# Fitting a minibinder to a Chloroflexota ester cyclase

How does a small protein cover an oily surface that has charges scattered around it? That was the problem posed by this ester cyclase from Chloroflexota. The site combined leucines, tyrosines, a methionine and a proline-rich tail with acidic and basic side chains.

Target sequence: MVRWNPEKSDRRAGPYRRHWPSTSGRSNTVSTEENKAVVRRLMDALNDRVWPTGDLTAADPFISPSYMYHDPANPLTGREGFRRLVDLYRTAFPDTRFTIEDQIAEGDRVLTRMTARGTHTGPLMGIPASGRPIEVSVLSLMRVVGGQVVEEWERFDTAHLLAQIGALPAPGSAPPR

Starting 72-residue minibinder: MDDDESKVDRVERLLSEGDYPAALEELRRGDVTNEAYELLARAIRRSDLDPVEAIIMLRVLAAYFFDWRRRR

Backbone model:
Amino acid sequence: MVRWNPEKSDRRAGPYRRHWPSTSGRSNTVSTEENKAVVRRLMDALNDRVWPTGDLTAADPFISPSYMYHDPANPLTGREGFRRLVDLYRTAFPDTRFTIEDQIAEGDRVLTRMTARGTHTGPLMGIPASGRPIEVSVLSLMRVVGGQVVEEWERFDTAHLLAQIGALPAPGSAPPR
Amino acid sequence: MDDDESKVDRVERLLSEGDYPAALEELRRGDVTNEAYELLARAIRRSDLDPVEAIIMLRVLAAYFFDWRRRR
């Protein structure tokens, strides 16, 4: 069958560019490196635009309109959900910088281990600014489709954050009444 | 100990009044015991908090609960 002679007919055109078989669980058809790069560009937008300027929409090109932030009790949806979450943390830590420490990817999923560093100079849900530095390890699993993040699962140690800003009681003591 | 309005009652009242900063301060003070945790989590889920604020409040609650459990 002539249509299947890839050496002769598919050099520049043909269904192969459009029909990469998903037999792959392999990254060759939709590169895991491309998906990692989407996440890196999202983090660059957060670091270089959103946090320094307050332009919460600067991340929109990388966030799907159907974005889902998974939380067992309170899932967030859409670009509005993403912006609200970012805005809460930006309010409390307006000088935050994210450093990507590691990325692994398989298929359409990218796991990113990053460090968030900043200073607690604004309120965090009523916890008054402490002026103290924070350094928090964050794991984020993102599903990337069509160059945009469509889903996210994210985890960091909240107790560690609270301790850094002085919001946890002293270890081993009865809390004040 | 006649100041027996529980942490749960104080937090629930503050949430109903929309005083989320004061509710967080109440979570920050004192212990979050097993019984308190279950009631407070329910109160937060039933409150008028927007979803992002509810996420954070529940994470803060869990942090104080696990700190108390670790100390027992």
């Amino acid at each position: 069958m002539v249509r299947w002679n890839p050496e002769k007919s598919d050099r520049r055109a043909g269904p192969y560019r459009r029909h990469w078989p998903s037999t792959s669980g392999r990254s060759n058809t939709v590169s895991t490196e491309e998906n990692k790069a989407v996440v890196r560009r999202l983090m660059d937008a957060l670091n270089d635009r959103v946090w320094p300027t307050g332009d919460l929409t600067a991340a929109d090109p990388f966030i799907s309109p159907s974005y889902m932030y998974h939380d067992p009790a309170n899932p967030l949806t859409g670009r509005e959900g993403f912006r609200r979450l970012v805005d809460l943390y930006r309010t409390a830590f307006p000088d935050t910088r994210f450093t990507i420490e590691d990325q692994i990817a398989e298929g359409d999923r990218v796991l990113t281990r990053m460090t968030a560093r900043g200073t607690h100079t604004g309120p965090l849900m009523g916890i008054p600014a402490s002026g103290r530095p924070i350094e928090v390890s964050v794991l984020s699993l993102m599903r990337v489709v069509g160059g945009q993040v469509v889903e996210e699962w994210e985890r960091f140690d909240t107790a560690h954050l609270l301790a850094q800003i002085g919001a946890l009681p002293a270890p081993g003591s009865a809390p004040p009444r | 100990m006649d100041d027996d309005e529980s942490k749960v009652d104080r937090v629930e009242r503050l949430l109903s009044e929309g005083d989320y900063p004061a509710a967080l301060e109440e979570l920050r003070r004192g212990d979050v015991t097993n019984e308190a945790y279950e009631l407070l989590a329910r109160a937060i889920r039933r409150s008028d908090l927007d979803p992002v604020e509810a996420i954070i409040m529940l994470r803060v609650l869990a942090a104080y609960f696990f700190d108390w459990r670790r100390r027992r």

The binder began with helix 4 lying across the site and helix 2 beside the target's Met125 loop. Each candidate was built from, and compared with, the best design so far, which we will call the template. All structures and binding outcomes here came from prediction, with nothing measured.

## 1. Asp67Tyr

Asp67Tyr was predicted to stabilize the complex. On the binder's helix 4, aspartate had rested against the target's Leu168. Tyrosine reached Pro169 as well, and the neighboring binder residue Trp68 picked up the target's Pro175. A ring probably suited this nonpolar tail better than a carboxylate did. This candidate became the template.

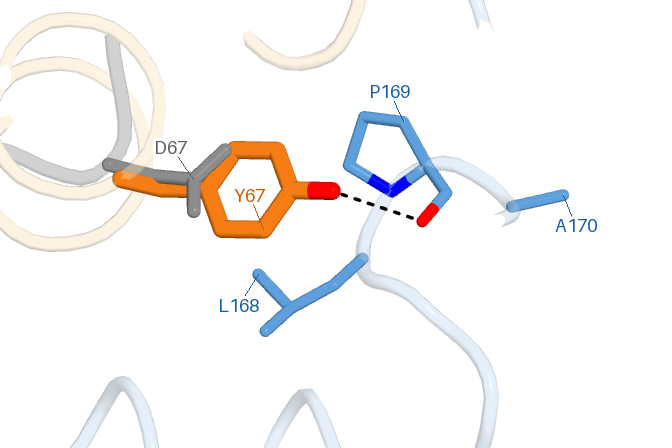
Asp67Tyr, with the old side chain in gray, the new in orange, and target residues Leu168, Pro169 and Ala170 in blue. These views use one predicted model apiece and draw its polar contacts as dashes; the text counts only contacts that most of the models share.

## 2. Arg28Glu

With Arg28Glu, computed binding went down sharply. Arginine had extended from helix 2 to lie against the target's Pro169, whereas the variant could not be placed reliably. Shortening the side chain and reversing its charge may both have mattered.

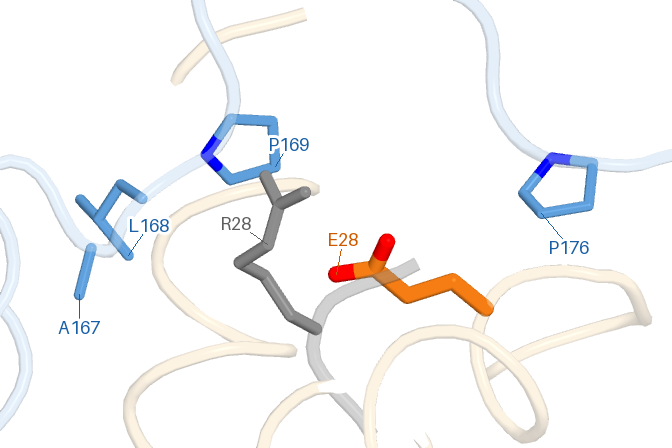
Arg28Glu, overlaid on the template's pose, near target Ala167, Leu168, Pro169 and Pro176.

## 3. Asp50Val and Arg71Met

Together, Asp50Val and Arg71Met ranked far lower. The binder's loop residue Asp50 had formed a salt bridge with the target's Arg84, which valine only grazed. On helix 4, methionine settled against the target's Pro171, which arginine had merely brushed. The lost charge pair was a plausible cause, though neither substitution was tested alone.

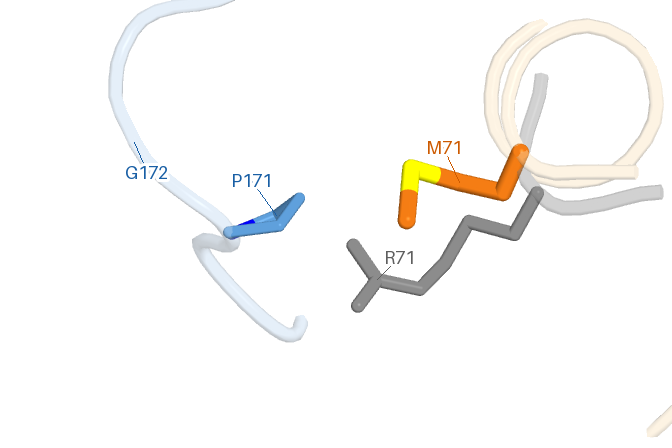
Arg71Met beside target Pro171 and Gly172.

## 4. Leu58Val

Predicted affinity decreased with Leu58Val. From helix 4, leucine had lightly touched the target's Ala73 and Asn74; the shorter valine kept no lasting contact. The binder's Arg59 also came near the target's Arg155, so some charge repulsion may have added to the loss.

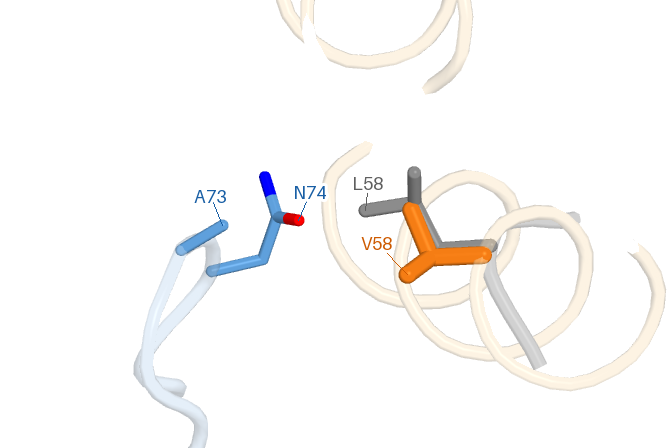
Leu58Val beside target Ala73 and Asn74.

## 5. Ile56Ser

Ile56Ser was predicted to destabilize the complex severely. Isoleucine, on helix 4, had nestled among the target's Leu88, Tyr89 and Met125. With serine, no dependable binding mode emerged, presumably because a small hydroxyl group could not fill that hydrophobic space.

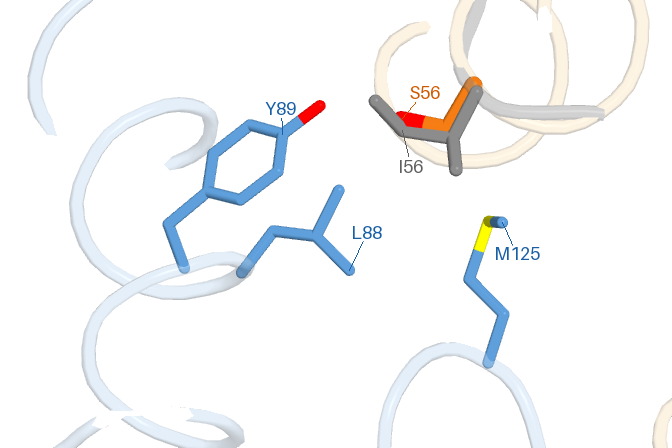
Ile56Ser among target Leu88, Tyr89 and Met125.

## 6. Leu24Asn and Leu49Val

The candidate carrying Leu24Asn and Leu49Val ranked much lower, and its placement was uncertain. Leu24 on helix 2 had leaned on the target's Met125, which the loop residue Leu49 just reached. A polar amide seemed a poor partner for methionine, but the two effects could not be separated.

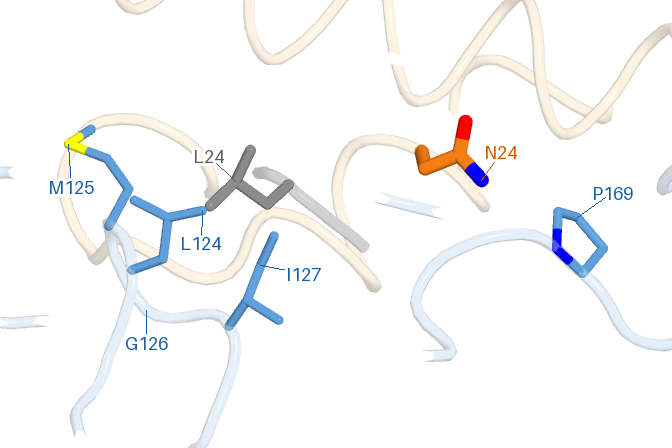
Leu24Asn, overlaid on the template's pose, near target Leu124, Met125, Gly126, Ile127 and Pro169.

## 7. Arg71Glu

Computed binding went down with Arg71Glu. Near the binder's C-terminus, arginine had skimmed the target's Pro171 and Gly172, while glutamate lay against Pro175. Again the binder's Arg59 approached the target's Arg155, a possible penalty, but the local contacts offered no clear explanation.

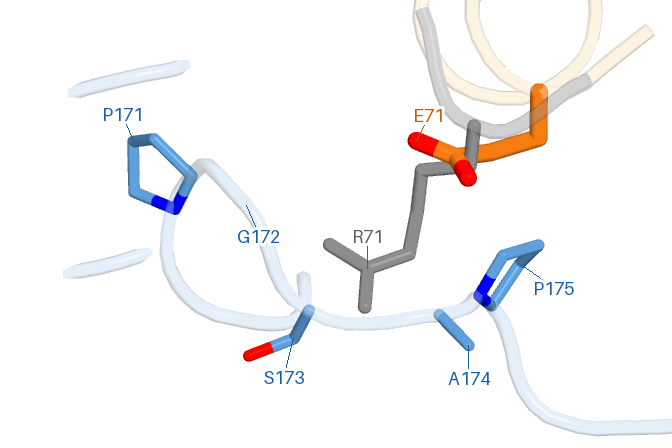
Arg71Glu along the target tail from Pro171 to Pro175.

## 8. Arg59Tyr

Arg59Tyr brought a large decrease in predicted affinity. From the middle of helix 4, arginine had made a hydrogen bond to the target's Tyr69, a salt bridge to Glu154 and a packing contact with Thr158. The variant had no trustworthy pose; a rigid, neutral ring probably fitted poorly in this polar spot.

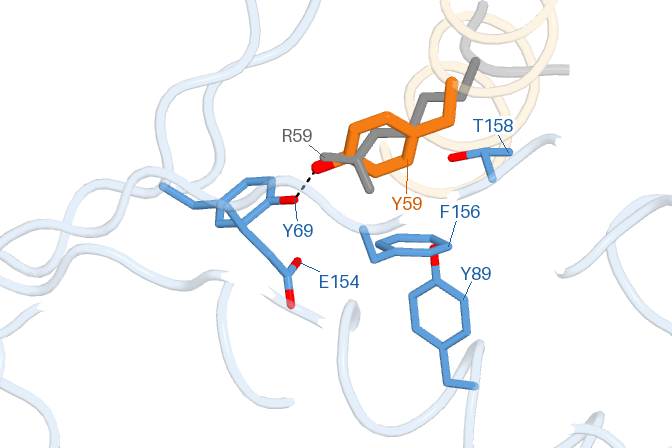
Arg59Tyr among target Tyr69, Tyr89, Glu154, Phe156 and Thr158.

## 9. Glu53Leu and Ile55Met

Combining Glu53Leu with Ile55Met sent computed binding steeply down. On helix 4, Glu53 had rested on the target's Met125, and Ile55 on Tyr69, Asp71, Asn74 and Leu76. Removing a charge or reshaping that packing could have been responsible, but the complex was too uncertain to tell.

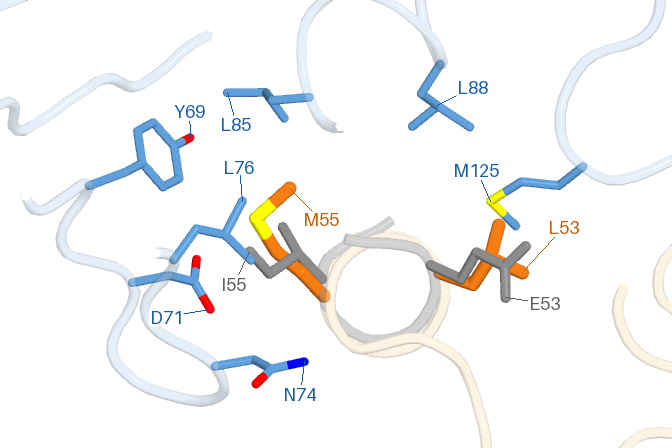
Ile55Met and Glu53Leu near target Tyr69, Asp71, Asn74, Leu76, Leu85, Leu88 and Met125.

## 10. Pro21Leu

Pro21Leu ranked far below the template. The compact proline on helix 2 had sat against the target's Gly126, whereas leucine only brushed Gly126, Ile127 and Pro128. The binder's Arg59 also neared the target's Arg155. Glycine exposes the backbone, and proline probably fitted that surface more closely.

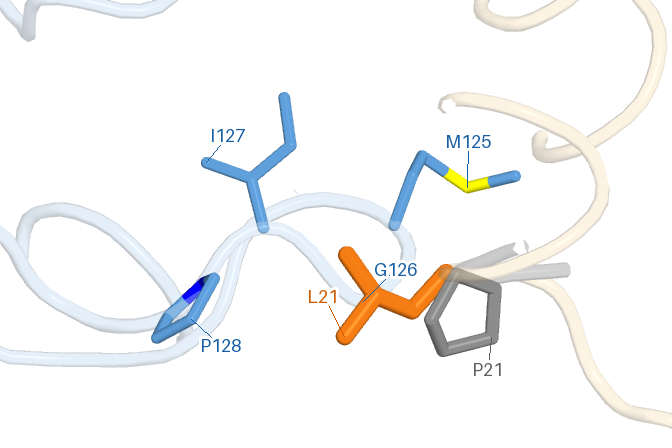
Pro21Leu beside the target loop from Met125 to Pro128.

## 11. Val52Ala

Predicted affinity increased with Val52Ala. Early in helix 4, alanine kept valine's contacts with the target's Leu76, Arg84 and Leu85, while Leu88 now met the binder's Glu53 instead. The binder's Tyr20 gained the target's Met125, its Leu24 moved from Met125 to Gly126, and its Arg45 left Ala73. A smaller side chain apparently let the binder settle differently, and this became the template.

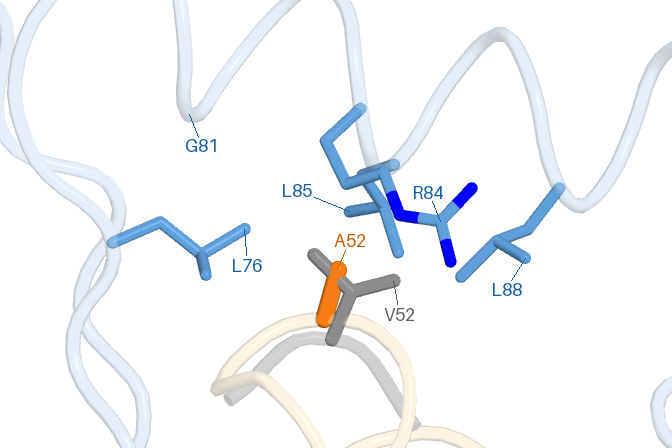
Val52Ala among target Leu76, Gly81, Arg84, Leu85 and Leu88.

## 12. Arg59Val

Arg59Val was predicted to destabilize the complex greatly, leaving no credible pose. In this template, arginine had hydrogen-bonded to the target's Tyr69 and Tyr89, paired with Glu154 and touched Thr158. Valine, like tyrosine before it, lacked the long, flexible, positively charged chain that this position seemed to prefer.

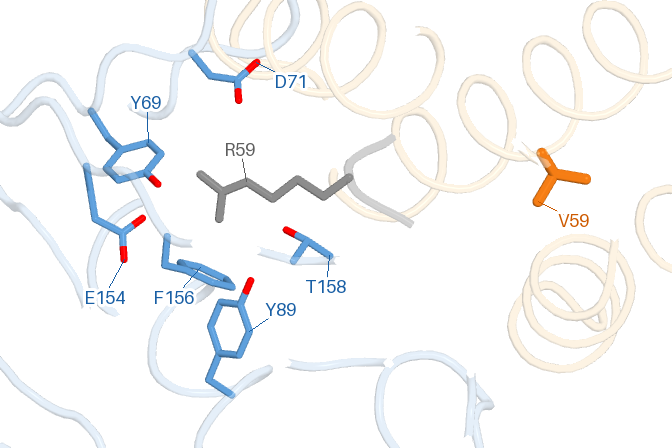
Arg59Val, overlaid on the template's pose, near target Tyr69, Asp71, Tyr89, Glu154, Phe156 and Thr158.

## 13. Ala54Ser and Tyr64Val

Ala54Ser with Tyr64Val left computed binding essentially unchanged. On helix 4, serine turned a faint contact with the target's Asn74 into a hydrogen bond, while valine gave up most of tyrosine's packing against Leu162 and Leu168. Helix 2 also traded contacts along the target's Met125 loop. Gains and losses may have canceled, and the template was retained.

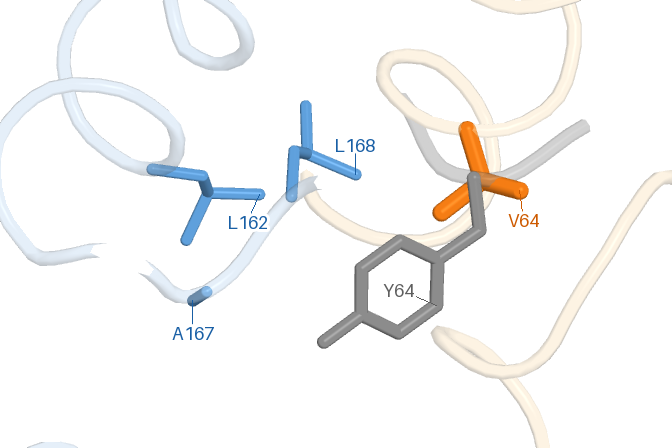
Tyr64Val near target Leu162, Ala167 and Leu168.

## 14. Arg29Trp and Glu53Asp

Predicted affinity decreased steeply with Arg29Trp and Glu53Asp. In a binder loop, tryptophan reached the target's Pro169 and Pro176, where arginine had held no stable contact. But aspartate, one carbon shorter than glutamate, kept only the target's Met125, losing Leu88 and the Arg84 salt bridge. The binder's Tyr20 and Leu24 also lost packing. Either substitution could have driven the decline.

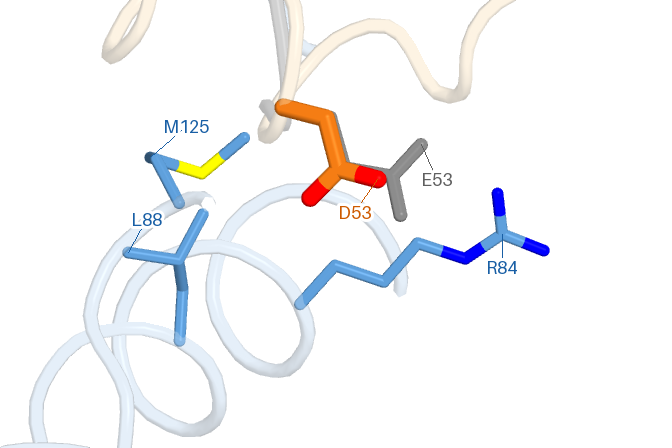
Glu53Asp near target Arg84, Leu88 and Met125.

## 15. Ile55Leu and Arg59Lys

Computed binding went up with Ile55Leu and Arg59Lys, and both entered the template. Leucine kept the target's Tyr69, Asp71 and Leu76 and exchanged Asn74 for Leu85. Lysine retained Thr158 and the positive charge, but none of arginine's hydrogen bonds or its salt bridge, so those were evidently dispensable here.

Elsewhere, the binder's Leu58 gained the target's Asn74, and its Tyr67 hydrogen-bonded to the Pro169 backbone, while its Arg28 lost a bond to the Ala167 backbone. Better packing may explain the gain, but neither substitution could be credited alone.

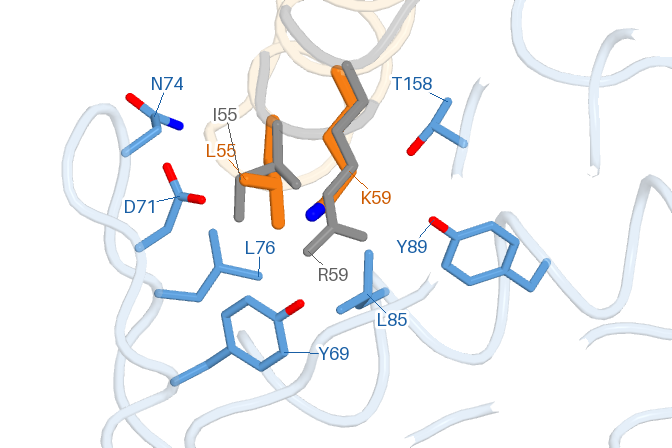
Ile55Leu and Arg59Lys near target Tyr69, Asp71, Asn74, Leu76, Leu85, Tyr89 and Thr158.

## 16. Ala23Val and Met57Phe

Ala23Val with Met57Phe ranked lower. Position 23, on helix 2, made no persistent target contact with either side chain. On helix 4, phenylalanine pressed against the target's Met125, which methionine had only grazed, but the binder's Tyr20 lost Met125 and its Trp68 lost Pro175. The added bulk may have displaced useful contacts.

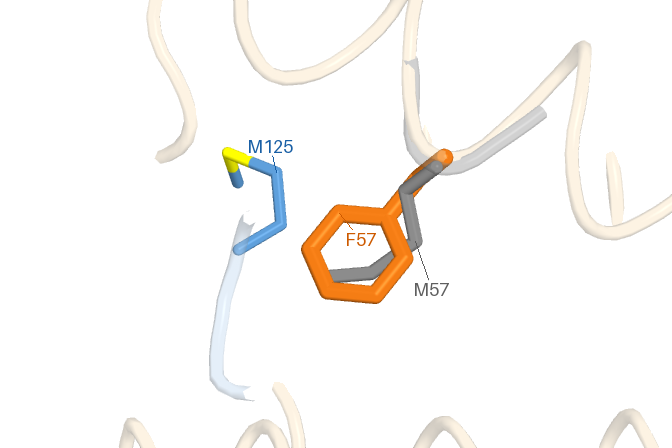
Met57Phe beside target Met125.

## What this target wants

The best design was candidate 15, carrying Val52Ala, Ile55Leu, Arg59Lys and Asp67Tyr. It ranked far higher than the start, with a confidently predicted interface.

Final sequence: MDDDESKVDRVERLLSEGDYPAALEELRRGDVTNEAYELLARAIRRSDLDPAEALIMLKVLAAYFFYWRRRR

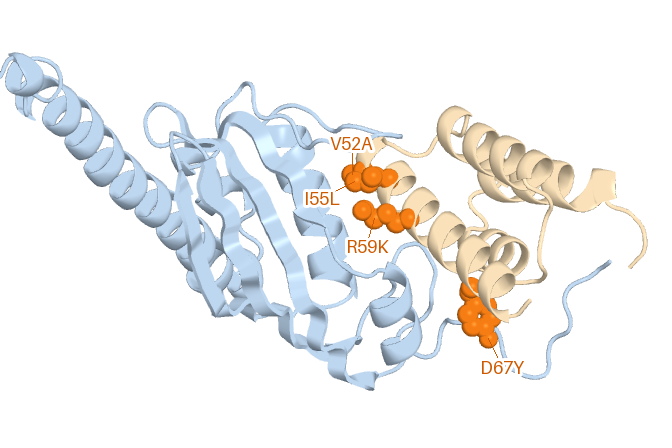
The final complex, with the target pale blue, the binder pale orange and side chains that differ from the start as orange spheres.

The predictions favored a closely fitted hydrophobic face on the binder's helix 4: a small Ala52 against the target's Leu76 and Leu85, Leu55 beside it, and Ile56 among Leu88, Tyr89 and Met125. Binder residues Leu58, Val60 and Ala63 extended that face. Aromatic Tyr64, Tyr67 and Trp68 covered the target's tail, although Tyr64 was replaceable in one paired substitution. From helix 2, Tyr20, Pro21 and Leu24 held the target's Met125 loop, and Arg28 reached Pro169.

The preferred designs also kept the binder's acidic Asp50 and Glu53 against the target's Arg84, and a long, positive side chain at binder position 59. The predictions argued against a small polar residue at binder position 56, a shorter one at 58, tyrosine or valine at 59, leucine at 21, and glutamate at 28 or 71. They also gave no reason to add bulk merely to gain a contact, since several candidates made new contacts and still ranked lower.